Biochemist: The target is the saxiphilin-like protein of Argiope bruennichi: MVLLVSFAFGNAETKCQENRQKAQQSQNIGGYVPQCDANGNYTKLQCVGSAGQCFCVDPSTGKFIKRATTSEECD

The starting binder is a nanobody, numbered sequentially along its chain: QVQLVESGGGLVQAGGSLRLSCAASGSSIKDYLMGWYRQAPGKQRELVAAIFSYIEPIYADSVKGRFTLSRDNAKNTVYLQMNSLKPEDTAVYYCNVWDDKIYWGQGTQVTVSS

Modelled complex:
């Protein structure tokens, strides 16, 4: 179990974590669900599940960089 | 804070076309994820198309090649051009934007008759 202790002092989930929770609550088929790493940043490769399409993002902002199929393409 | 207004829905025969619009106010859409979703009666809402920033849109397999998503940042508006419409495209179409939270429009009805 990964405990996100780094957020115990602040107010908050990161932008990634907040958006992930919102996406999960909406229960949309095939919708985008942000993928967050253990530090609460966006993973550099994001995928839209049902569409099977992936892209690189800025880990801190989630801003789109380019289409990709592997995380190595986002280095 | 962000408000979204969908328009452009209506009744159309199979094989026809419609263009949906989603106008945003209260935030600039250029740096955020926007998407179109649809919900047919008795079914869960599903992704149709999404656009991330200024880059190539993503489409559900069921609409690839028939639907085109585009953006007009000056009008803060996203468009969904729907061509070669089929009865199974009948649904309420919603747009959304991911800003500080998820914002949804109220939806626009699209009905495709056989």
């Amino acid at each position: 179990m990964v405990l996100l202790v780094s957020f115990a002092f602040g107010n908050a989930e990161t932008k990634c974590q907040e958006n992930r929770q919102k996406a999960q609550q909406s229960q949309n088929i095939g919708g985008y669900v942000p993928q967050c790493d253990a530090n609460g940043n966006y993973t550099k490769l994001q995928c839209v599940g049902s569409a099977g399409q992936c892209f690189c993002v800025d880990p801190s902002t989630g801003k789109f960089i380019k289409r990709a199929t592997t995380s190595e393409e986002c280095d | 804070q962000v408000q979204l207004v969908e328009s452009g829905g209506g009744l159309v025969q199979a094989g026809g076309s419609l263009r949906l619009s989603c106008a945003a106010s209260g935030s600039s859409i250029k740096d955020y994820l926007m998407g179109w979703y649809r919900q047919a009666p008795g079914k869960q809402r599903e992704l149709v198309a999404a656009i991330f920033s200024y880059i190539e849109p993503i489409y559900a397999d069921s609409v690839k090649g028939r639907f085109t998503l585009s953006r007009d940042n000056a009008k803060n508006t996203v468009y969904l051009q729907m061509n070669s419409l089929k009865p199974e495209d009948t649904a309420v179409y919603y747009c959304n934007v991911w800003d500080d939270k998820i914002y949804w429009g109220q939806g626009t009805q699209v009905t495709v008759s056989s």

Structural biologist: Every structure and every change in binding I describe is a computed prediction, not a measurement.

Biochemist: Do Asp31→Trp in CDR1 and Asp100→Arg in CDR3 together make this binder stickier?

Structural biologist: No, it is predicted to be less sticky, so the starting design remains the current lead. Two acidic side chains give way to a bulky aromatic and a positive charge, but neither design has a reliable placement on the target, so contacts cannot explain the drop.

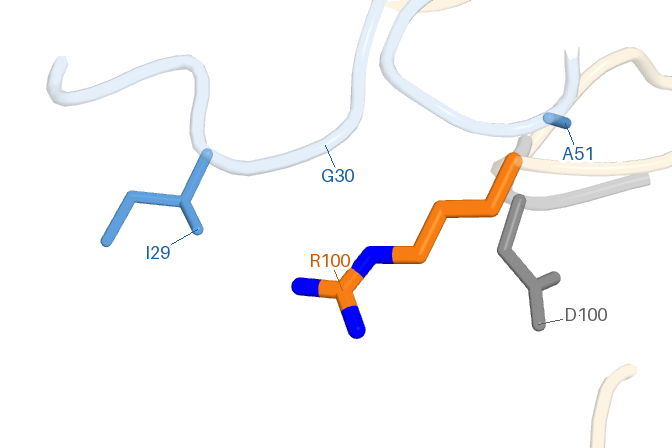
Asp100→Arg near target Ile29, Gly30 and Ala51, with the old binder laid onto the new pose, the old side chain gray, the new one orange and target residues blue. Only one of the repeated predictions is pictured each time, with dashes for its possible hydrogen bonds; some don't hold up in repeat predictions, and the text doesn't count them.

Biochemist: Is complex formation favoured or disfavoured by Phe52→Tyr in CDR2?

Structural biologist: Neither, according to the prediction, and the edit is set aside. It adds only a hydroxyl to the ring, and the binding geometry remains uncertain.

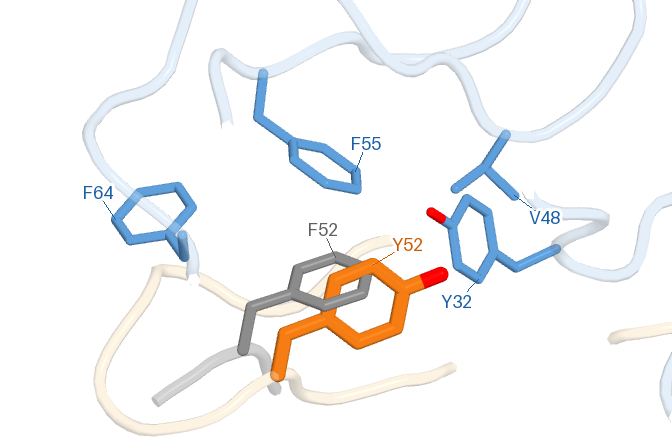
Phe52→Tyr with target Tyr32, Val48, Phe55 and Phe64.

Biochemist: Where does the CDR2 mutant Ile58→Leu land relative to the current lead?

Structural biologist: On par in predicted binding, so Ile58 stays. Moving a branch preserves size and hydrophobicity, and neither version settles convincingly onto the target.

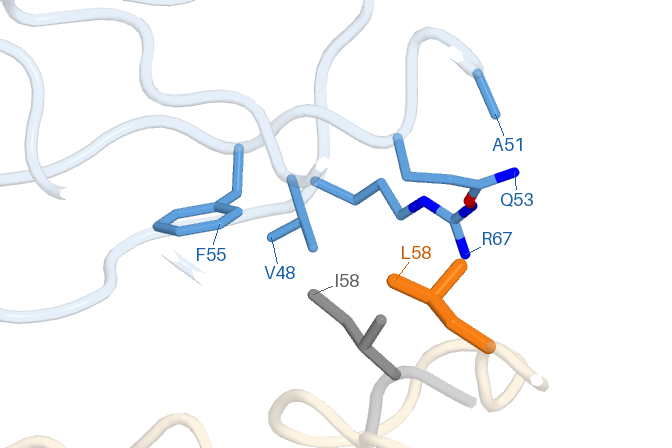
Ile58→Leu with target Val48, Gln53, Phe55 and Arg67.

Biochemist: What's the effect of Ile102→Leu in CDR3?

Structural biologist: Neutral, as modelled. This is another conservative swap that leaves the complex poorly defined, and it is not kept.

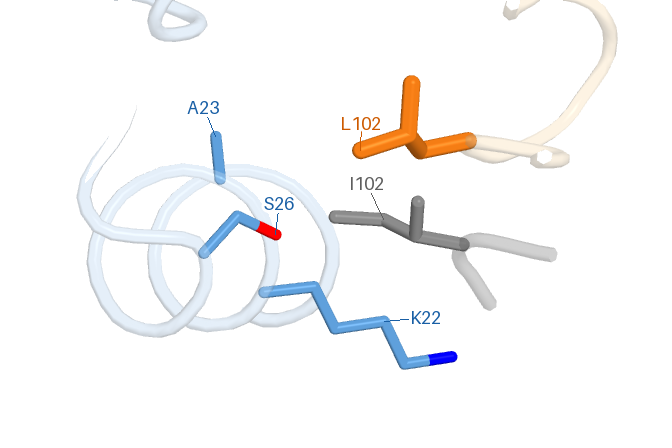
Ile102→Leu with target Lys22, Ala23 and Ser26.

Biochemist: With Ser53→Thr in CDR2 and Lys101→Ala in CDR3, is the mutant a stronger binder or a weaker one?

Structural biologist: Neither; it is expected to bind about equally, and both edits are dropped. Adding a methyl group at one site while removing a positive charge at the other still yields no trustworthy pose.

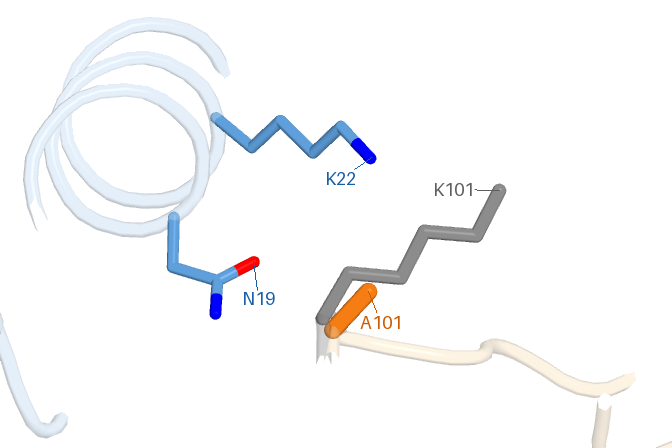
Lys101→Ala near target Asn19 and Lys22, with the old binder laid onto the new pose.

Biochemist: I need a binder at least as good as the current lead. Does Lys101→Asp clear that bar?

Structural biologist: Yes, it is predicted to surpass it, and becomes the current lead. A credible pose emerges, with binder Asp101 forming a salt bridge to target Lys22. The original lysine may have repelled that residue. Since the alanine-containing mutant brings no gain, offering Lys22 a polar partner probably matters too.

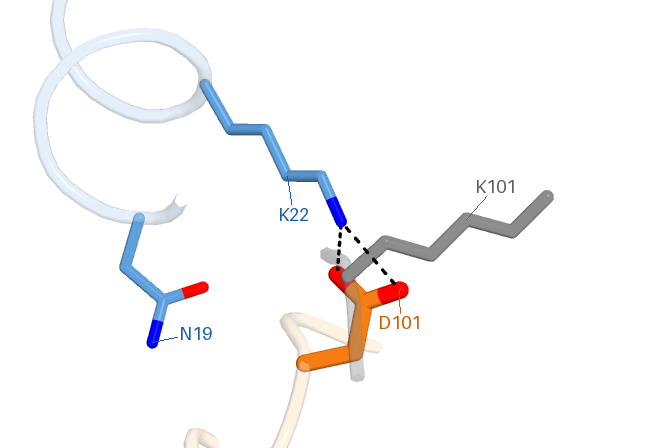
Lys101→Asp with target Asn19 and Lys22.

Biochemist: Does Trp98→Glu in CDR3 make the binder stickier?

Structural biologist: No, less sticky in the prediction, so Trp98 stays. Its broad ring rests against target Asn19, Ala23, Tyr32 and Pro34. With glutamate the pose becomes uncertain, plausibly because a smaller, charged side chain cannot cover that largely nonpolar patch.

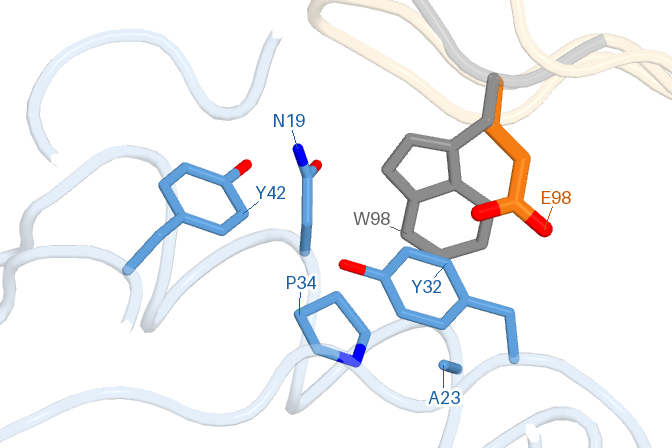
Trp98→Glu with target Asn19, Ala23, Tyr32, Pro34 and Tyr42.

Biochemist: Does Ser53→Phe favour or disfavour complex formation?

Structural biologist: It disfavours it in the model, and serine is retained. Binder Ser53 sits against target Phe64, whereas the mutant cannot be placed with confidence. I suspect there is too little room for a phenyl ring.

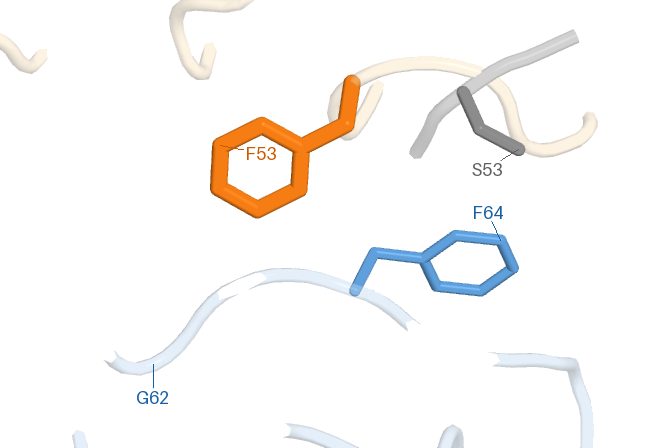
Ser53→Phe with target Gly62 and Phe64.

Biochemist: Where does Asp101→Ser land against the current lead?

Structural biologist: On par, as computed, so Asp101 remains. The salt bridge to target Lys22 becomes a hydrogen bond, and binder Trp104 picks up contact with target Asn28. This suggests that a small polar partner for Lys22 can suffice without a negative charge.

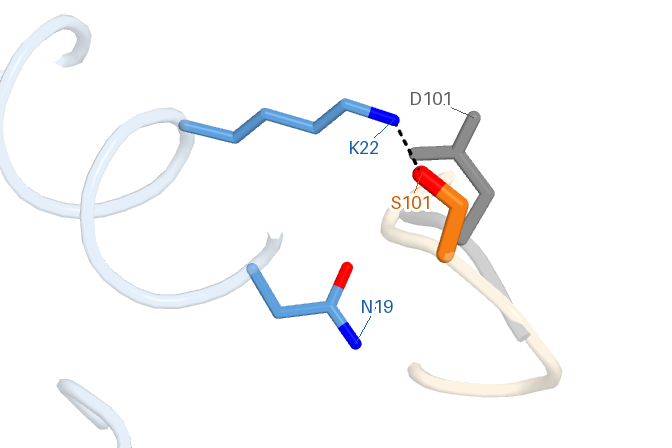
Asp101→Ser with target Asn19 and Lys22.

Biochemist: What's the effect on binding of Tyr32→Asn in CDR1 plus Ile55→Ala in CDR2?

Structural biologist: Positive, by prediction, and both edits enter the current lead. Binder Tyr32 lies against target Lys63, which asparagine only grazes. Ile55 has no consistent partner, but alanine meets target Arg67. Meanwhile, binder Leu33 gains contact with target Phe64 as binder Ser53 loses it. Smaller side chains may let the loops seat better, though neither edit can be credited alone.

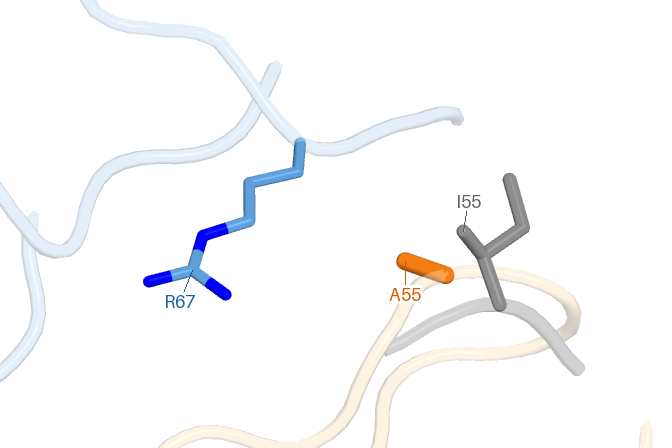
Ile55→Ala with target Arg67.

Biochemist: Is a mutant combining Phe52→Tyr and Trp98→Glu a stronger binder or a weaker one?

Structural biologist: A weaker one in the model, so neither edit is kept. Either ring at binder position 52 contacts target Phe55 and Phe64. Glu98, however, keeps only target Tyr32 from the patch that tryptophan covers. Target Phe64 also trades binder Leu33 for Ser53. Losing tryptophan is the likelier cause, given how each edit fares alone in earlier designs.

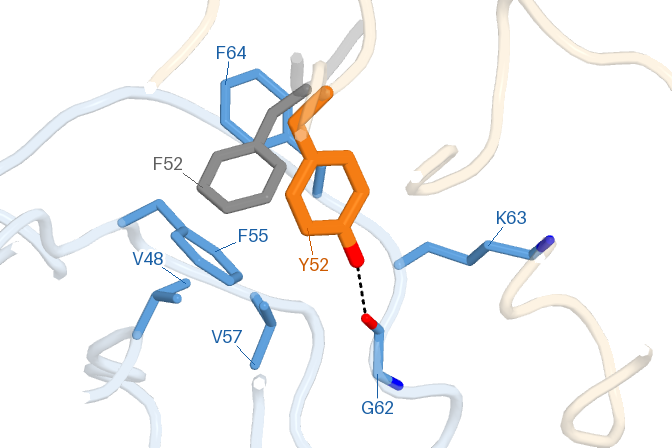
Phe52→Tyr with target Val48, Phe55, Lys63 and Phe64.

Biochemist: Is the Ile102→Phe mutant at least as good as the current lead?

Structural biologist: No, its predicted binding falls short, and Ile102 stays. Isoleucine has no persistent contact here, while phenylalanine reaches target Asn19, Ala23, Tyr32 and Pro34. That patch already serves binder Trp98, which loses target Ala23 and gains Tyr42, so the two rings may be competing. Binder Gln44 also loses a hydrogen bond to the backbone of target Gln27.

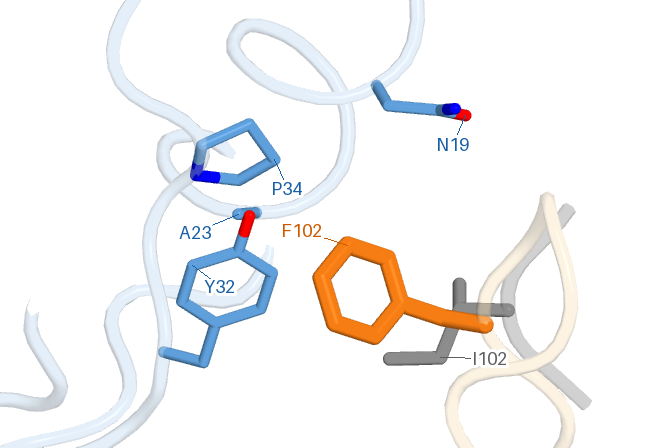
Ile102→Phe with target Asn19, Ala23, Tyr32 and Pro34.

Biochemist: Do Lys30→Arg in CDR1 and Asp100→Glu make the binder stickier?

Structural biologist: Yes, predicted stickier, and this mutant becomes the current lead. Neither residue at position 30 holds a contact. At position 100, a backbone hydrogen bond shifts from target Lys15 to Asn19, and the longer glutamate lies against target Thr61 and Lys63. Binder Phe52 adds target Ile65 and Lys66, although framework Gln44 and Glu46 lose contacts with target Gln27 and Ile29, respectively. Glutamate's reach may help, but the two edits' contributions cannot be separated.

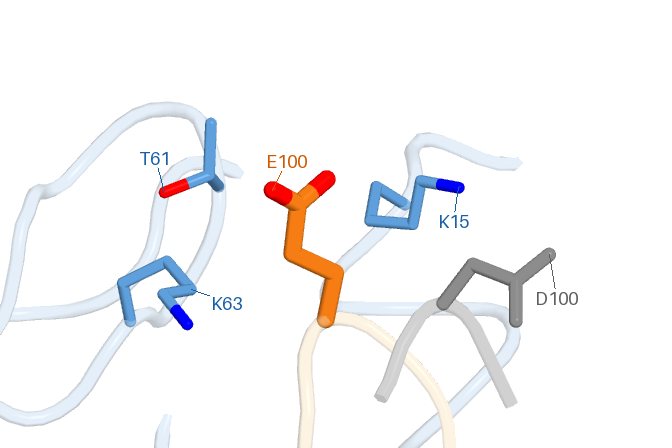
Asp100→Glu with target Lys15, Thr61 and Lys63.

Biochemist: Is complex formation favoured or disfavoured by Phe52→Gln with Trp98→Gly?

Structural biologist: Strongly disfavoured in the prediction, so the current lead stands. There, Phe52 covers target Phe55, Phe64, Ile65 and Lys66, and Trp98 covers target Asn19, Tyr32 and Pro34. Without the rings no dependable pose remains, presumably because two hydrophobic anchors vanish at once. Glycine may also loosen CDR3.

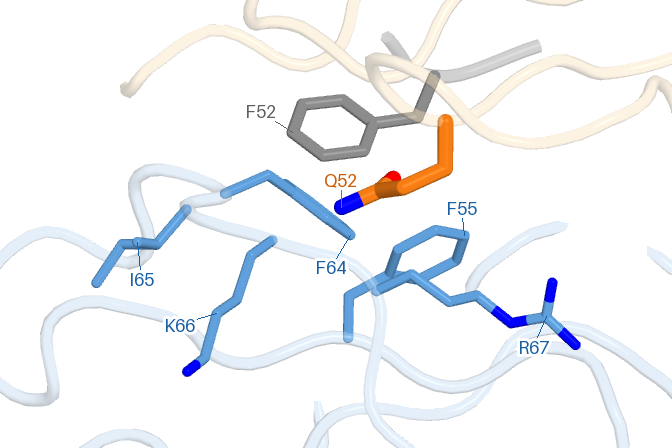
Phe52→Gln near target Phe55, Phe64, Ile65 and Lys66, with the mutant laid onto the earlier design's pose.

Biochemist: Where does Ile102→Phe land now that the current lead carries Arg30 and Glu100?

Structural biologist: Below it in computed binding, and the edit is again discarded. Phenylalanine moves onto the same patch beside binder Trp98, which again picks up target Tyr42. Binder Phe52 loses target Ile65 and Lys66, and binder Leu33 shifts from target Phe64 to Phe55. New contacts at one position seem to cost a better fit elsewhere.

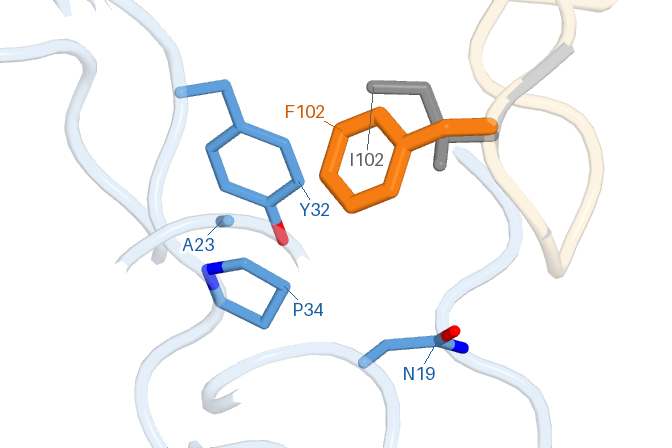
Ile102→Phe with target Asn19, Ala23, Tyr32 and Pro34.

Biochemist: What's the effect of Asp99→Ser with Asp101→His, both in CDR3?

Structural biologist: Negative, by a large predicted margin, so both aspartates stay. Asp99 and Asp101 form salt bridges with target Lys63 and Lys22, respectively. Ser99 merely brushes target Asn19, while His101 keeps a hydrogen bond to Lys22. Binder Asn32 also loses a hydrogen bond to target Lys63. Because position 101 tolerates serine, I suspect the loss of Asp99, though histidine's bulk or the removal of both charges could contribute.

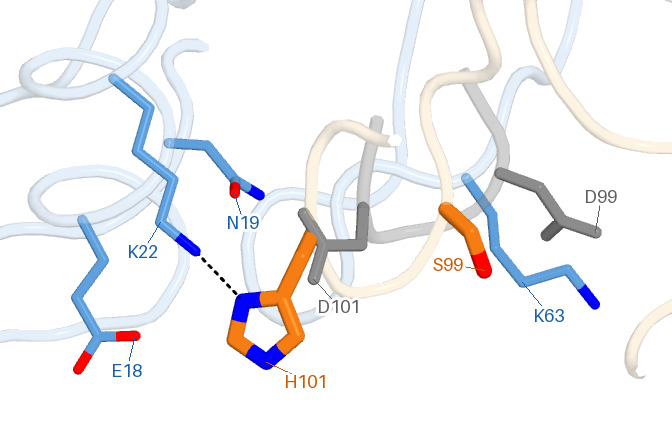
Asp99→Ser and Asp101→His with target Glu18, Asn19, Lys22 and Lys63.

Biochemist: Does Leu33→Ile in CDR1 with Glu100→Gln clear the bar set by the current lead?

Structural biologist: No, it is predicted to fall far short, and neither edit is kept. Ile33 retains target Tyr32 but exchanges Phe64 for Phe55. Gln100 has backbone hydrogen bonds with target Lys15 and Asn19, but no longer rests on Thr61 and Lys63. Binder Phe52 gains target Val48 while losing Ile65 and Lys66. Altered branching, lost charge near the target's lysines, or both could be responsible.

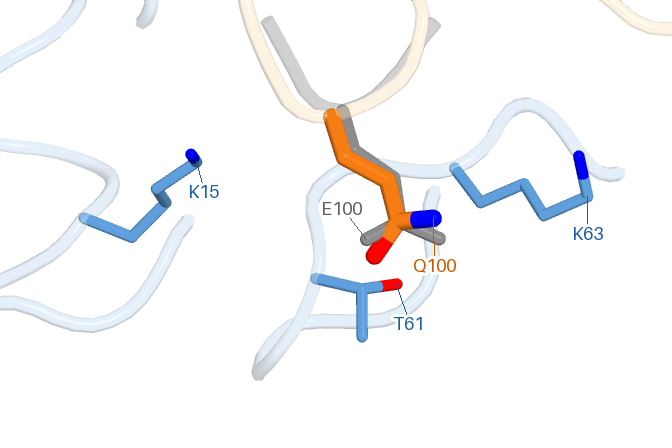
Glu100→Gln with target Lys15, Thr61 and Lys63.

Biochemist: Does Tyr54→Asp in CDR2 make the binder stickier?

Structural biologist: Yes, stickier as modelled, and it joins the current lead. The contacts do not explain this: neither residue steadily touches the target, and binder Arg45 loses a hydrogen bond to target Asn28. Longer-range attraction to the target's basic residues is one possibility.

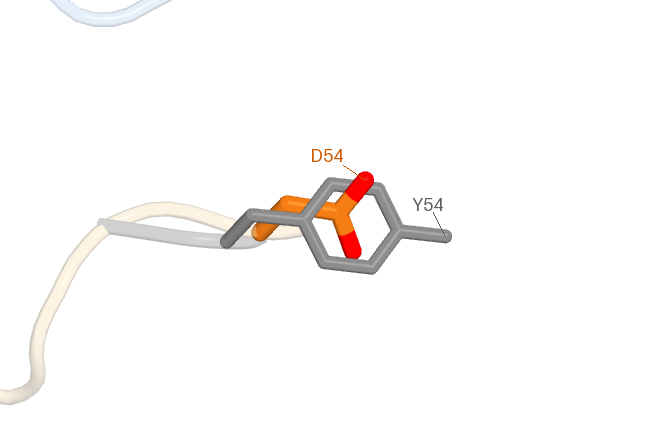
Tyr54→Asp, with no target residue close enough to be drawn.

Biochemist: Which design is best overall?

Structural biologist: That last mutant, carrying Lys30→Arg, Tyr32→Asn, Tyr54→Asp, Ile55→Ala, Asp100→Glu and Lys101→Asp. It is predicted to bind far better than the start, although confidence in its interface is only moderate. Its sequence is: QVQLVESGGGLVQAGGSLRLSCAASGSSIRDNLMGWYRQAPGKQRELVAAIFSDAEPIYADSVKGRFTLSRDNAKNTVYLQMNSLKPEDTAVYYCNVWDEDIYWGQGTQVTVSS

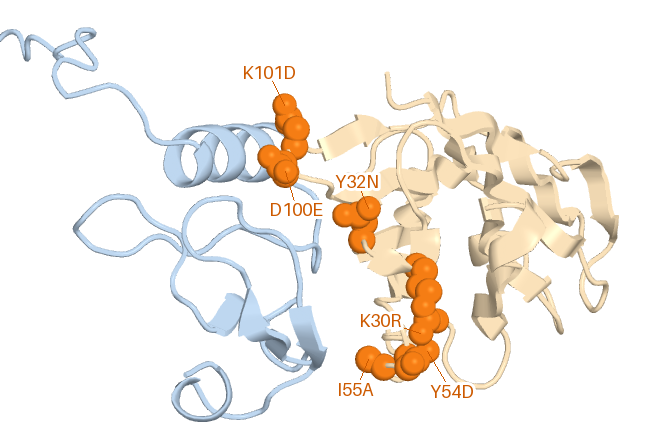
The whole final complex, with the target pale blue, the binder pale orange and side chains that differ from the start as orange spheres.

Biochemist: So what does this target want from a binder?

Structural biologist: The predictions favour two aromatic anchors: binder Trp98 on target Asn19, Ala23, Tyr32 and Pro34, and binder Phe52 on the surface around target Phe55 and Phe64. Binder Leu33 touches both patches.

They also favour an acidic CDR3 facing the target's lysines. Asp99 pairs with target Lys63, Glu100 lies against target Thr61 and Lys63, and Asp101 pairs with target Lys15 and Lys22, though serine appears adequate at 101. The smaller Asn32 and Ala55 are favoured as a pair, and Asp54 helps without a steady contact. Framework Tyr37, Gln44, Arg45, Leu47 and Trp104 hold the target loop from Gln27 to Gly31, although no edit tests them.

The predictions argue against replacing Trp98 with glutamate, putting phenylalanine at binder position 53 or 102, keeping lysine at 101, or removing the acids at 99 and 101 together. Extra contacts seem to offer little when they disturb the anchors already in place.